The starting design is a 93-residue helical minibinder, modelled against the organic solvent tolerance-like N-terminal domain-containing protein from unclassified Pelagibacteraceae.

Target sequence: MKIIFSILILLFSSSISYSKNTDIIHDFKITFDCKLEKIMIKNKDFNYQTFTADNIEVDKNKVLKVVAAQPSVLTINGLSEFIDTYSDISKDDVRIAKNDTILFKNIDKEKKYSESVFLNRSTGELIHEVTKNMNTKDNEKYISFFDCTKEL

Starting binder: DDDEIVKELFEEGISPTIVVLWYLRSYFREDAEPLPEDLDPDDEDDRDYVRRALRRLIDRLAEILGLDDLDWFYDDFESEDDLVDMFFYFFVR

Structure prediction before any mutation:
């Protein structure tokens, strides 16, 4: 009978399957607090006109929360508070790139919609762009600039 | 290295508008071309100056990216006057 054999398999499986609690430490994330610098708008009413935080009815003290985690998670909360048509970002397929940059894109050709994010981690520059009606005469762009500081 | 960041943005398919706006800001931080004081967006001579500066900048981007044509860039803008307006409003506070 194989009772000893079954016990050895269980012990061996336990040793191999032990969870490395240090893997939680390697799920590294970086949090940024970002303040609005300005918004640039291209639509029927504006041709790339720029509005500072002081020039718009937005809470000037509002902070955009940006969380980036390795390997590919990005969360941006608070976008809709700056422009009503913005939606928050929560994605697990985001590029954290080699030049101290965080990059996100979302292109929906059926809806003629694109969204892009660039964050330079070394300077704290964040640029967010939404394009509507892309590749048409009615194309609209909403571009927001943020100054970000890393939380410790 | 700003050239490497430009390449990375292009390779990852980030909006050409973001690439230009970031490169404009980075370019003038490095003092590669002096920004004249008191440019007037309604003055045609000042608009021509900006137009020529933007053409040089876009040519430099194409060189960095190894592009033979500028369709990638100009598909994102309706006209060169849009770029000039974007330049003026980007640097005006």
């Amino acid at each position: 009978m194989k009772i000893i054999f079954s016990i050895l398999i269980l012990l061996f499986s336990s040793s191999i399957s032990y969870s490395k609690n240090t893997d939680i430490i390697h799920d590294f994330k970086i949090t940024f607090d970002c303040k609005l610098e300005k918004i640039m708008i291209k639509n029927k009413d504006f041709n790339y006109q720029t509005f500072t935080a002081d020039n718009i009815e937005v809470d000037k003290n509002k902070v955009l929360k940006v969380v980036a985690a390795q390997p590919s998670v990005l969360t941006i909360n608070g976008l809709s508070e700056f422009i009503d048509t913005y939606s928050d970002i929560s994605k697990d397929d985001v590029r954290i790139a080699k030049n101290d940059t965080i990059l996100f894109k979302n292109i929906d050709k059926e809806k003629k919609y694109s969204e892009s994010v660039f964050l330079n981690r070394s300077t704290g520059e964040l640029i967010h762009e939404v394009t509507k009606n892309m590749n048409t005469k009615d194309n609209e762009k909403y571009i927001s600039f943020f100054d970000c500081t890393k939380e410790l | 290295d700003d050239d490497e960041i430009v390449k990375e943005l292009f390779e990852e398919g980030i909006s050409p508008t973001i690439v230009v706006l970031w490169y404009l800001r980075s370019y003038f931080r490095e003092d590669a071309e002096p920004l004249p004081e008191d440019l007037d967006p309604d003055d045609e001579d000042d608009r021509d100056y900006v137009r020529r500066a933007l053409r040089r900048l876009i040519d430099r981007l194409a060189e960095i990216l190894g592009l033979d044509d500028l369709d990638w860039f100009y598909d994102d803008f309706e006209s060169e006057d849009d770029l000039v307006d974007m330049f003026f409003y980007f640097f005006v506070r």

The binder lies across a surface made mostly of target strands. Its helices 1 and 2 bring I5, L9, I18, L21 and W22 against a largely hydrophobic stretch that includes the target's L103, F118, I127, I143 and F145. Helix 5 covers the target's M40 and Y48, with salt bridges and hydrogen bonds around the edges.

All structures and binding outcomes here are computed, and experiments could tell a different story. Each step edits the best design so far, called the reference, and is compared with it.

## Step 1: W22V

In helix 2, the binder's W22 rests against the target's F118 and hydrogen bonds to E125. Swapping it for valine is predicted to improve binding, so W22V enters the reference. V22 keeps the F118 contact and gives up the hydrogen bond, while the binder's I18 now reaches the target's I143. A compact side chain may let the helix settle more comfortably against the strands.

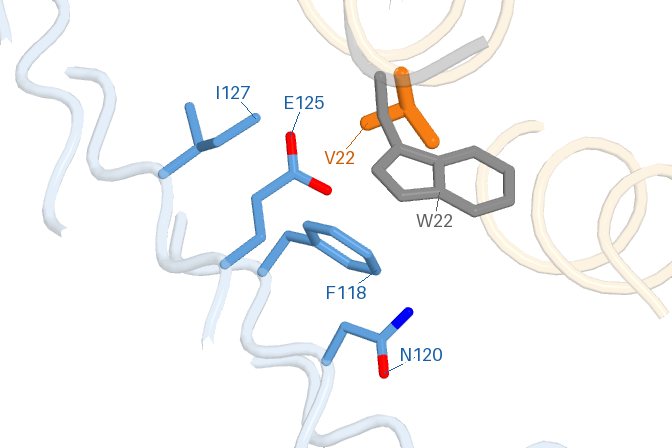
W22V beside the target's F118, N120, E125 and I127, with the old side chain gray, the new one orange and target residues blue. Dashes in these pictures mark polar contacts in a single prediction; some don't hold up in repeat predictions, and the text doesn't count them.

## Step 2: I5T + F77N

The binder's I5, in helix 1, touches the target's N99, T101 and F118, and its loop residue F77 leans on Y48. The edited design comes out behind in the prediction. T5 only grazes N99 and T101, while N77 leaves Y48 and makes hydrogen bonds with K42 and T136. These polar links probably fail to repay the lost hydrophobic contact, though either edit could be responsible.

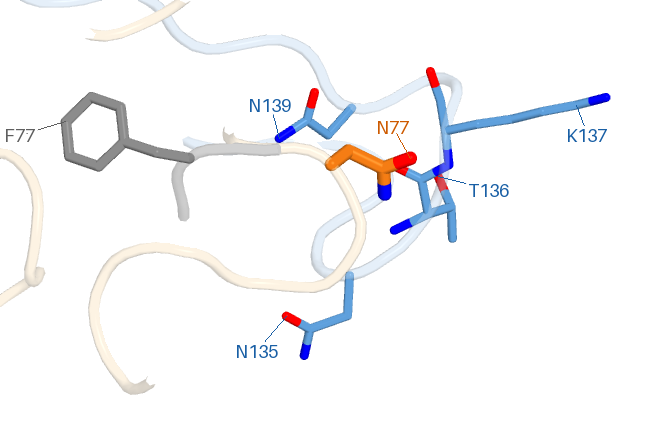
F77N near the target's N135, T136, K137 and N139, with the old binder laid onto the new pose.

## Step 3: M86Y

M86, in the binder's helix 5, sits against the target's M40 and Y48. Tyrosine here brings a large predicted loss. Y86 touches the same residues, so its contacts alone do not explain the drop. A rigid ring may fit poorly where flexible methionine can adapt, and the contacts do change as far away as helix 1.

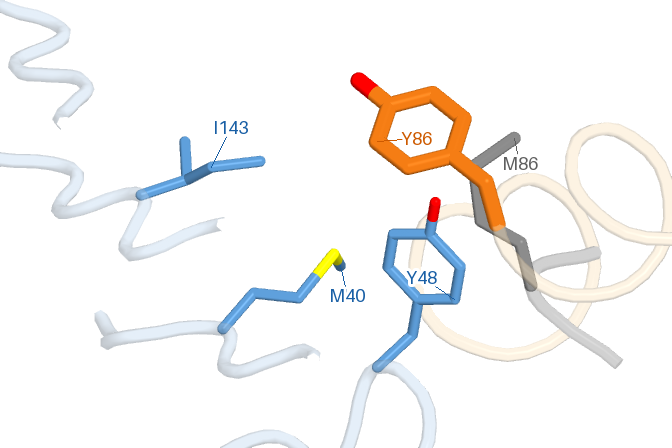
M86Y with the target's M40, Y48 and I143.

## Step 4: D85K + M86Y + F90Y

These edits all fall in helix 5, where D85 hydrogen bonds to the target's N47, M86 meets M40 and Y48, and F90 lies against K38, M40 and F145. Together they are expected to reduce affinity sharply. The binder shifts on the target and K85 loses the hydrogen bond, although both tyrosines keep their predecessors' partners. M86Y was very costly alone, so this says little about the other two edits.

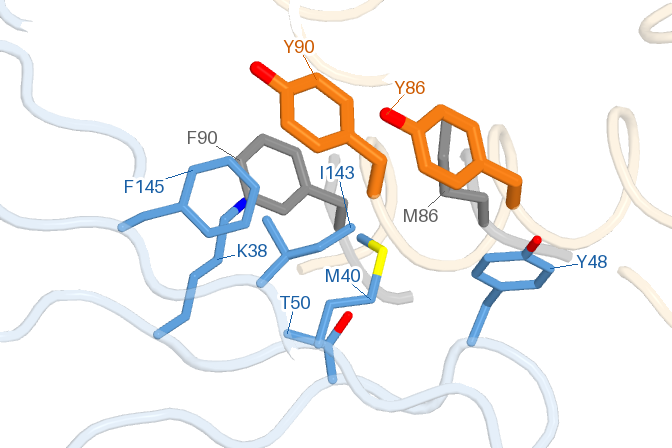
F90Y and M86Y among the target's K38, M40, Y48, T50, I143 and F145.

## Step 5: I14M + F90L

The binder's loop residue I14 only brushes the target's F104, K105 and S116. F90 has the contacts just described, plus a backbone hydrogen bond to K38. This pair comes out ahead in the prediction, and both edits are carried forward. M14 settles against S116, while L90 keeps M40, F145 and the backbone bond but no longer rests on K38. Methionine's reach may help, as may leucine's smaller bulk, but the step cannot separate them.

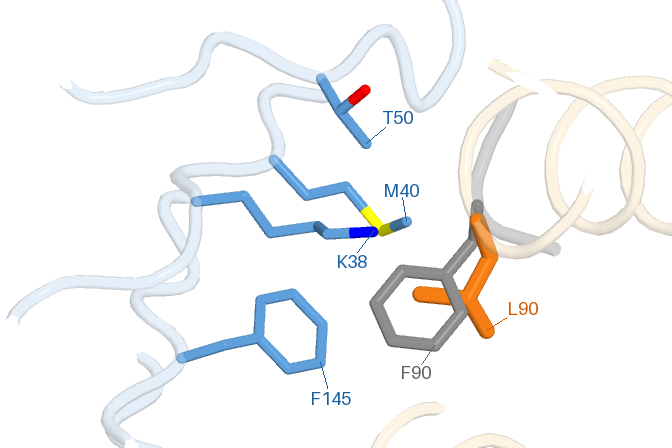
F90L with the target's K38, M40, T50 and F145.

## Step 6: E8D

E8, in helix 1, touches the target's A97 and K98 and hydrogen bonds to T101 and the K98 backbone. Shortening it to aspartate leaves predicted binding about the same, and the reference stands. D8 makes only faint contact with R95, A97, K98 and L103. The glutamate's hydrogen bonds apparently add little, perhaps because water serves these groups nearly as well.

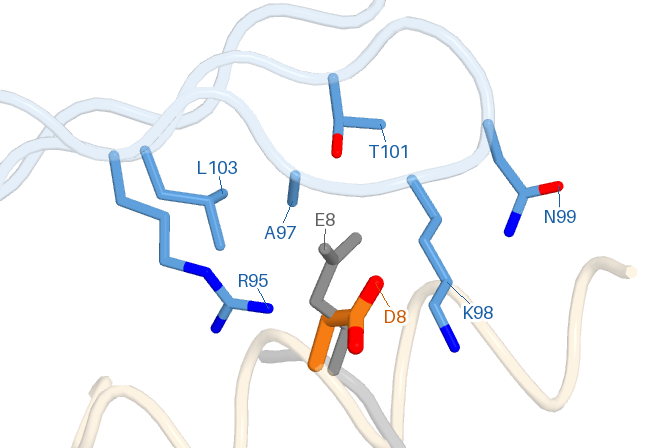
E8D beside the target's R95, A97, K98, N99, T101 and L103.

## Step 7: E8D + I18M + L21I

The same E8 edit now comes with two in helix 2, where I18 touches the target's E129 and L21 meets M40, I143 and F145. The result is a predicted gain, and all three join the reference.

M18 lies against F118 and I127, more natural partners for a hydrophobic side chain than charged E129. I21 keeps I143 and F145 but leaves M40. The binder's D8 and E11 both form salt bridges with the target's R95. Since E8D alone made no real difference, the gain probably comes from the helix 2 edits or from the combination.

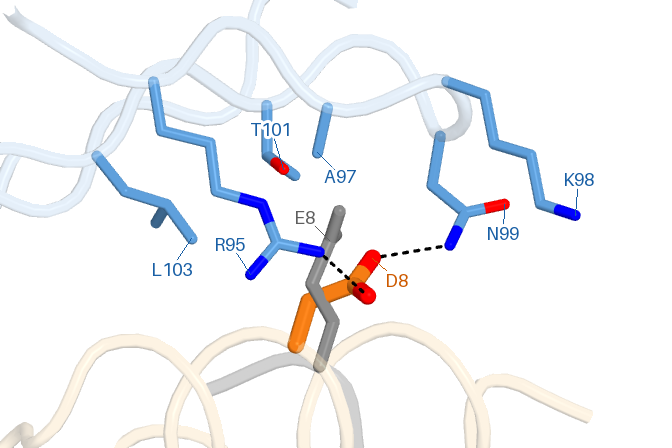
E8D and the target's R95, A97, K98, N99, T101 and L103.

## Step 8: E4M + R29L + L90G

The binder's E4 skims the target's K98 and N99, R29 forms a salt bridge with E125, and L90 covers M40 and F145. This set is predicted to impair binding severely. M4 remains marginal, L29 finds no lasting partner, and G90 keeps only the backbone bond to K38. The binder's neighboring Y89 also loses some of its packing. Removing a hydrophobic side chain and a salt bridge together is the likely cause, and glycine may also loosen helix 5.

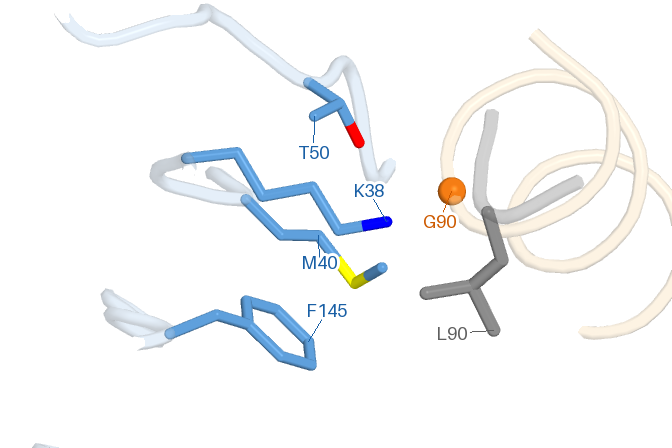
L90G with the target's K38, M40, T50 and F145.

## Step 9: I5F + L9R + Y89M

In helix 1, I5 touches the target's N99, T101 and F118, and L9 touches L103 and F118. In helix 5, Y89 lies along Y48, Q49 and T50. The new design falls far behind in the prediction. F5 loses N99, R9 loses L103, and M89 loses both Y48 and a backbone hydrogen bond to T50. Placing arginine's charge on a hydrophobic patch is a plausible culprit, though none of these edits is tested alone.

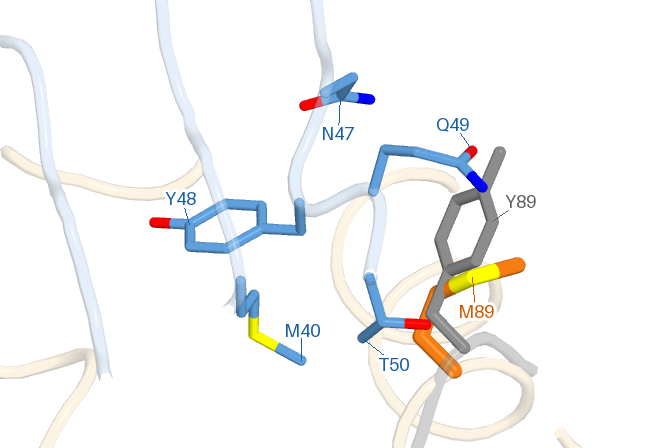
Y89M beside the target's M40, N47, Y48, Q49 and T50.

## Step 10: E4P

E4 sits near the start of helix 1, just within reach of the target's K98 and N99. With proline there, predicted affinity is essentially unchanged, so the reference stays. P4 has no persistent contact with the target. The position seems peripheral, and helices often tolerate proline in their first turn.

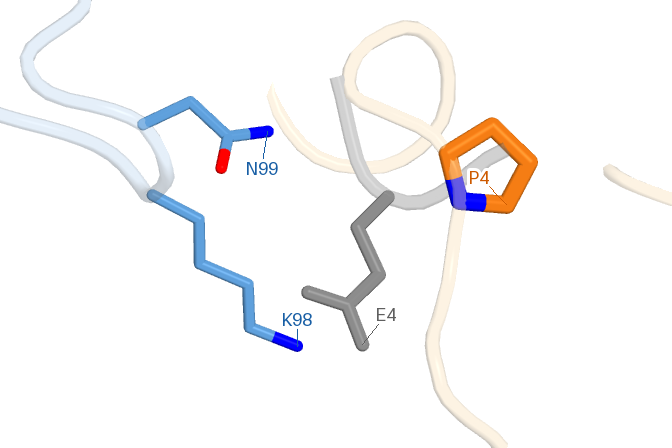
E4P near the target's K98 and N99.

## Step 11: I5L

This edit replaces the binder's I5, which contacts the target's N99, T101 and F118, with its isomer leucine. The prediction puts the two designs about level, and isoleucine remains. L5 lets go of N99 but holds T101 and F118, suggesting that either branching pattern supplies enough hydrophobic surface.

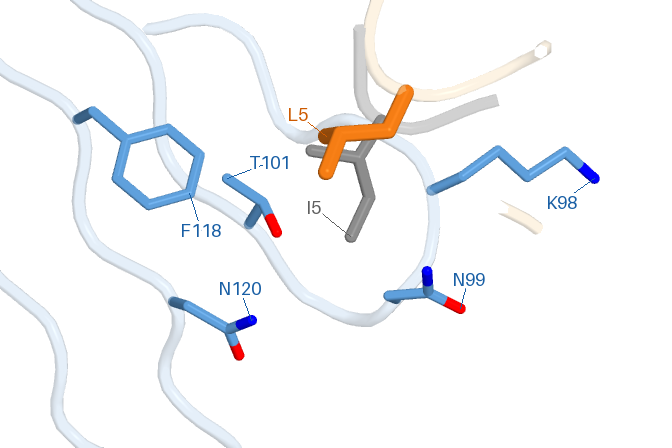
I5L with the target's K98, N99, T101, F118 and N120.

## Step 12: R29W + D75T

The binder's R29 pairs with the target's E125, while D75, in helix 4, has only a glancing contact with N139. These edits are expected to reduce affinity. W29 makes no lasting contact, T75 stays marginal, and the binder's R25 loses its salt bridge to the target's E37. As in step 8, removing R29 accompanies a loss, which suggests that its charge matters without proving it.

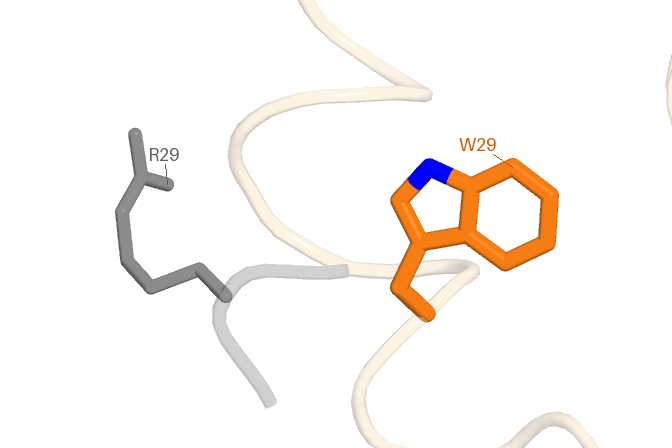
R29W, with the old binder laid onto the new pose and no target residue close enough to draw.

## Step 13: E11Q

E11, in helix 1, forms a salt bridge with the target's R95. Neutral glutamine yields neither a predicted gain nor a loss, and the edit is not kept. Q11 hardly meets R95. The binder's D8 and E12 also pair with that arginine, which probably makes E11's charge dispensable.

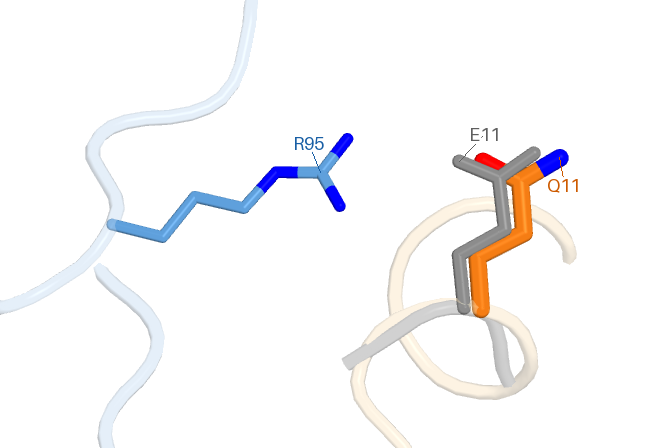
E11Q beside the target's R95.

## Step 14: E4T + V22H

The binder's E4 lies loosely by the target's K98 and N99, and V22 rests on F118. The pair gives a predicted loss. T4 now touches K98, and H22 reaches both F118 and I127, but the binder's M18 loses F118 and picks up E129. Since position 4 tolerated proline, histidine is the likelier cause. Its polar ring may crowd M18, consistent with valine also doing better than tryptophan here.

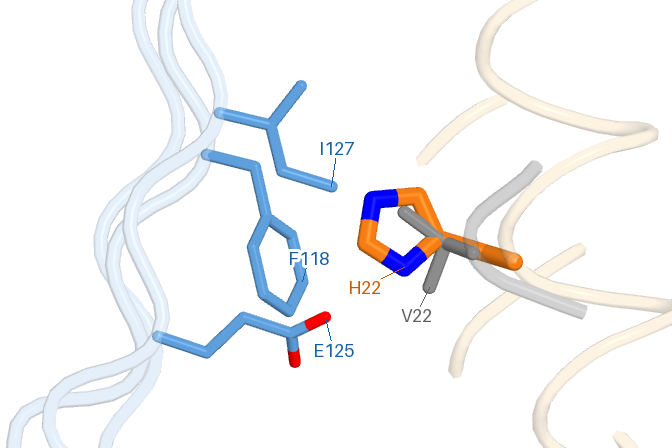
V22H with the target's F118, E125 and I127.

## Step 15: M18Y + D76Y

The binder's M18 lies against the target's F118 and I127. D76, in helix 4, forms a salt bridge with K141 and a backbone hydrogen bond to Y48. The two tyrosines come out far behind in the prediction. Y18 actually gains contacts, adding S116, E129 and hydrogen bonds to the F118 and I127 backbone, while Y76 only grazes K141. Losing D76's polar links may outweigh those additions, or the ring at 18 may be too bulky.

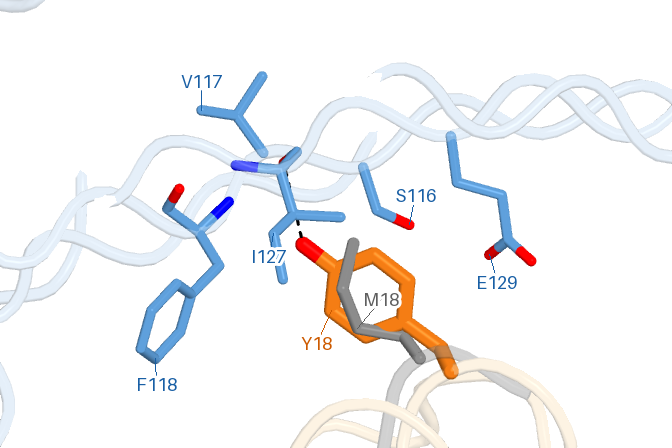
M18Y among the target's S116, V117, F118, I127 and E129.

## Step 16: G13D + D69S + Y89N

In the binder's loops, G13 just reaches the target's K105, and D69 sits clear of the interface. Y89 lies along Y48, Q49 and T50. Predicted binding holds roughly steady, and the reference is retained. D13 gains a backbone hydrogen bond to K105, and S69 stays out of contact. N89 still touches Y48 and Q49, keeps its backbone bond to T50, and hydrogen bonds to the N47 and Y48 backbone. These polar contacts may make up for the missing ring.

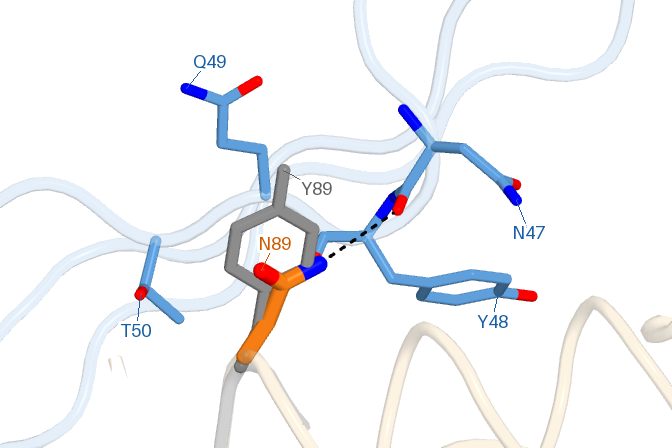
Y89N beside the target's N47, Y48, Q49 and T50.

## What this target wants

The best design is the reference from step 7, carrying E8D + I14M + I18M + L21I + W22V + F90L. It comes out far ahead of the start in the prediction, and its interface is modelled with confidence.

Final binder: DDDEIVKDLFEEGMSPTMVVIVYLRSYFREDAEPLPEDLDPDDEDDRDYVRRALRRLIDRLAEILGLDDLDWFYDDFESEDDLVDMFFYLFVR

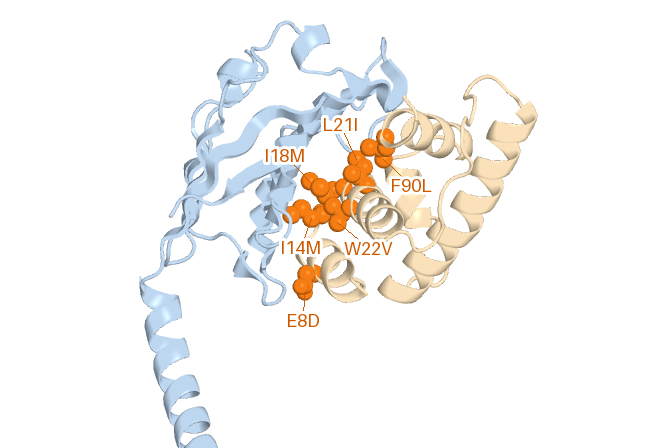
The final complex, with the target pale blue, the binder pale orange and side chains that differ from the start as orange spheres.

The predictions favor aliphatic side chains and methionine at the heart of the interface. The binder's I5, L9, M18 and V22 surround the target's F118, with leucine an equal alternative at 5. M14 reaches L103 and S116, I21 covers I143 and F145, and M86 and L90 meet M40, with F77 and M86 against Y48.

Around that core, they favor keeping charges that complement the target: R25 and R29 by E37 and E125, D76 by K141, and acidic residues by R95. The evidence for R29 and D76 comes only from combined edits. Binder positions 4 and 11 look forgiving, and 89 may accept a polar residue that hydrogen bonds to the target backbone.

The clearest things to avoid are tyrosine at 86 and tryptophan at 22. Combined edits also caution against histidine at 22, tyrosine at 18, arginine at 9 and glycine at 90. On this surface, the predictions tend to reward a compact or flexible hydrophobic fit over a larger side chain with more contacts.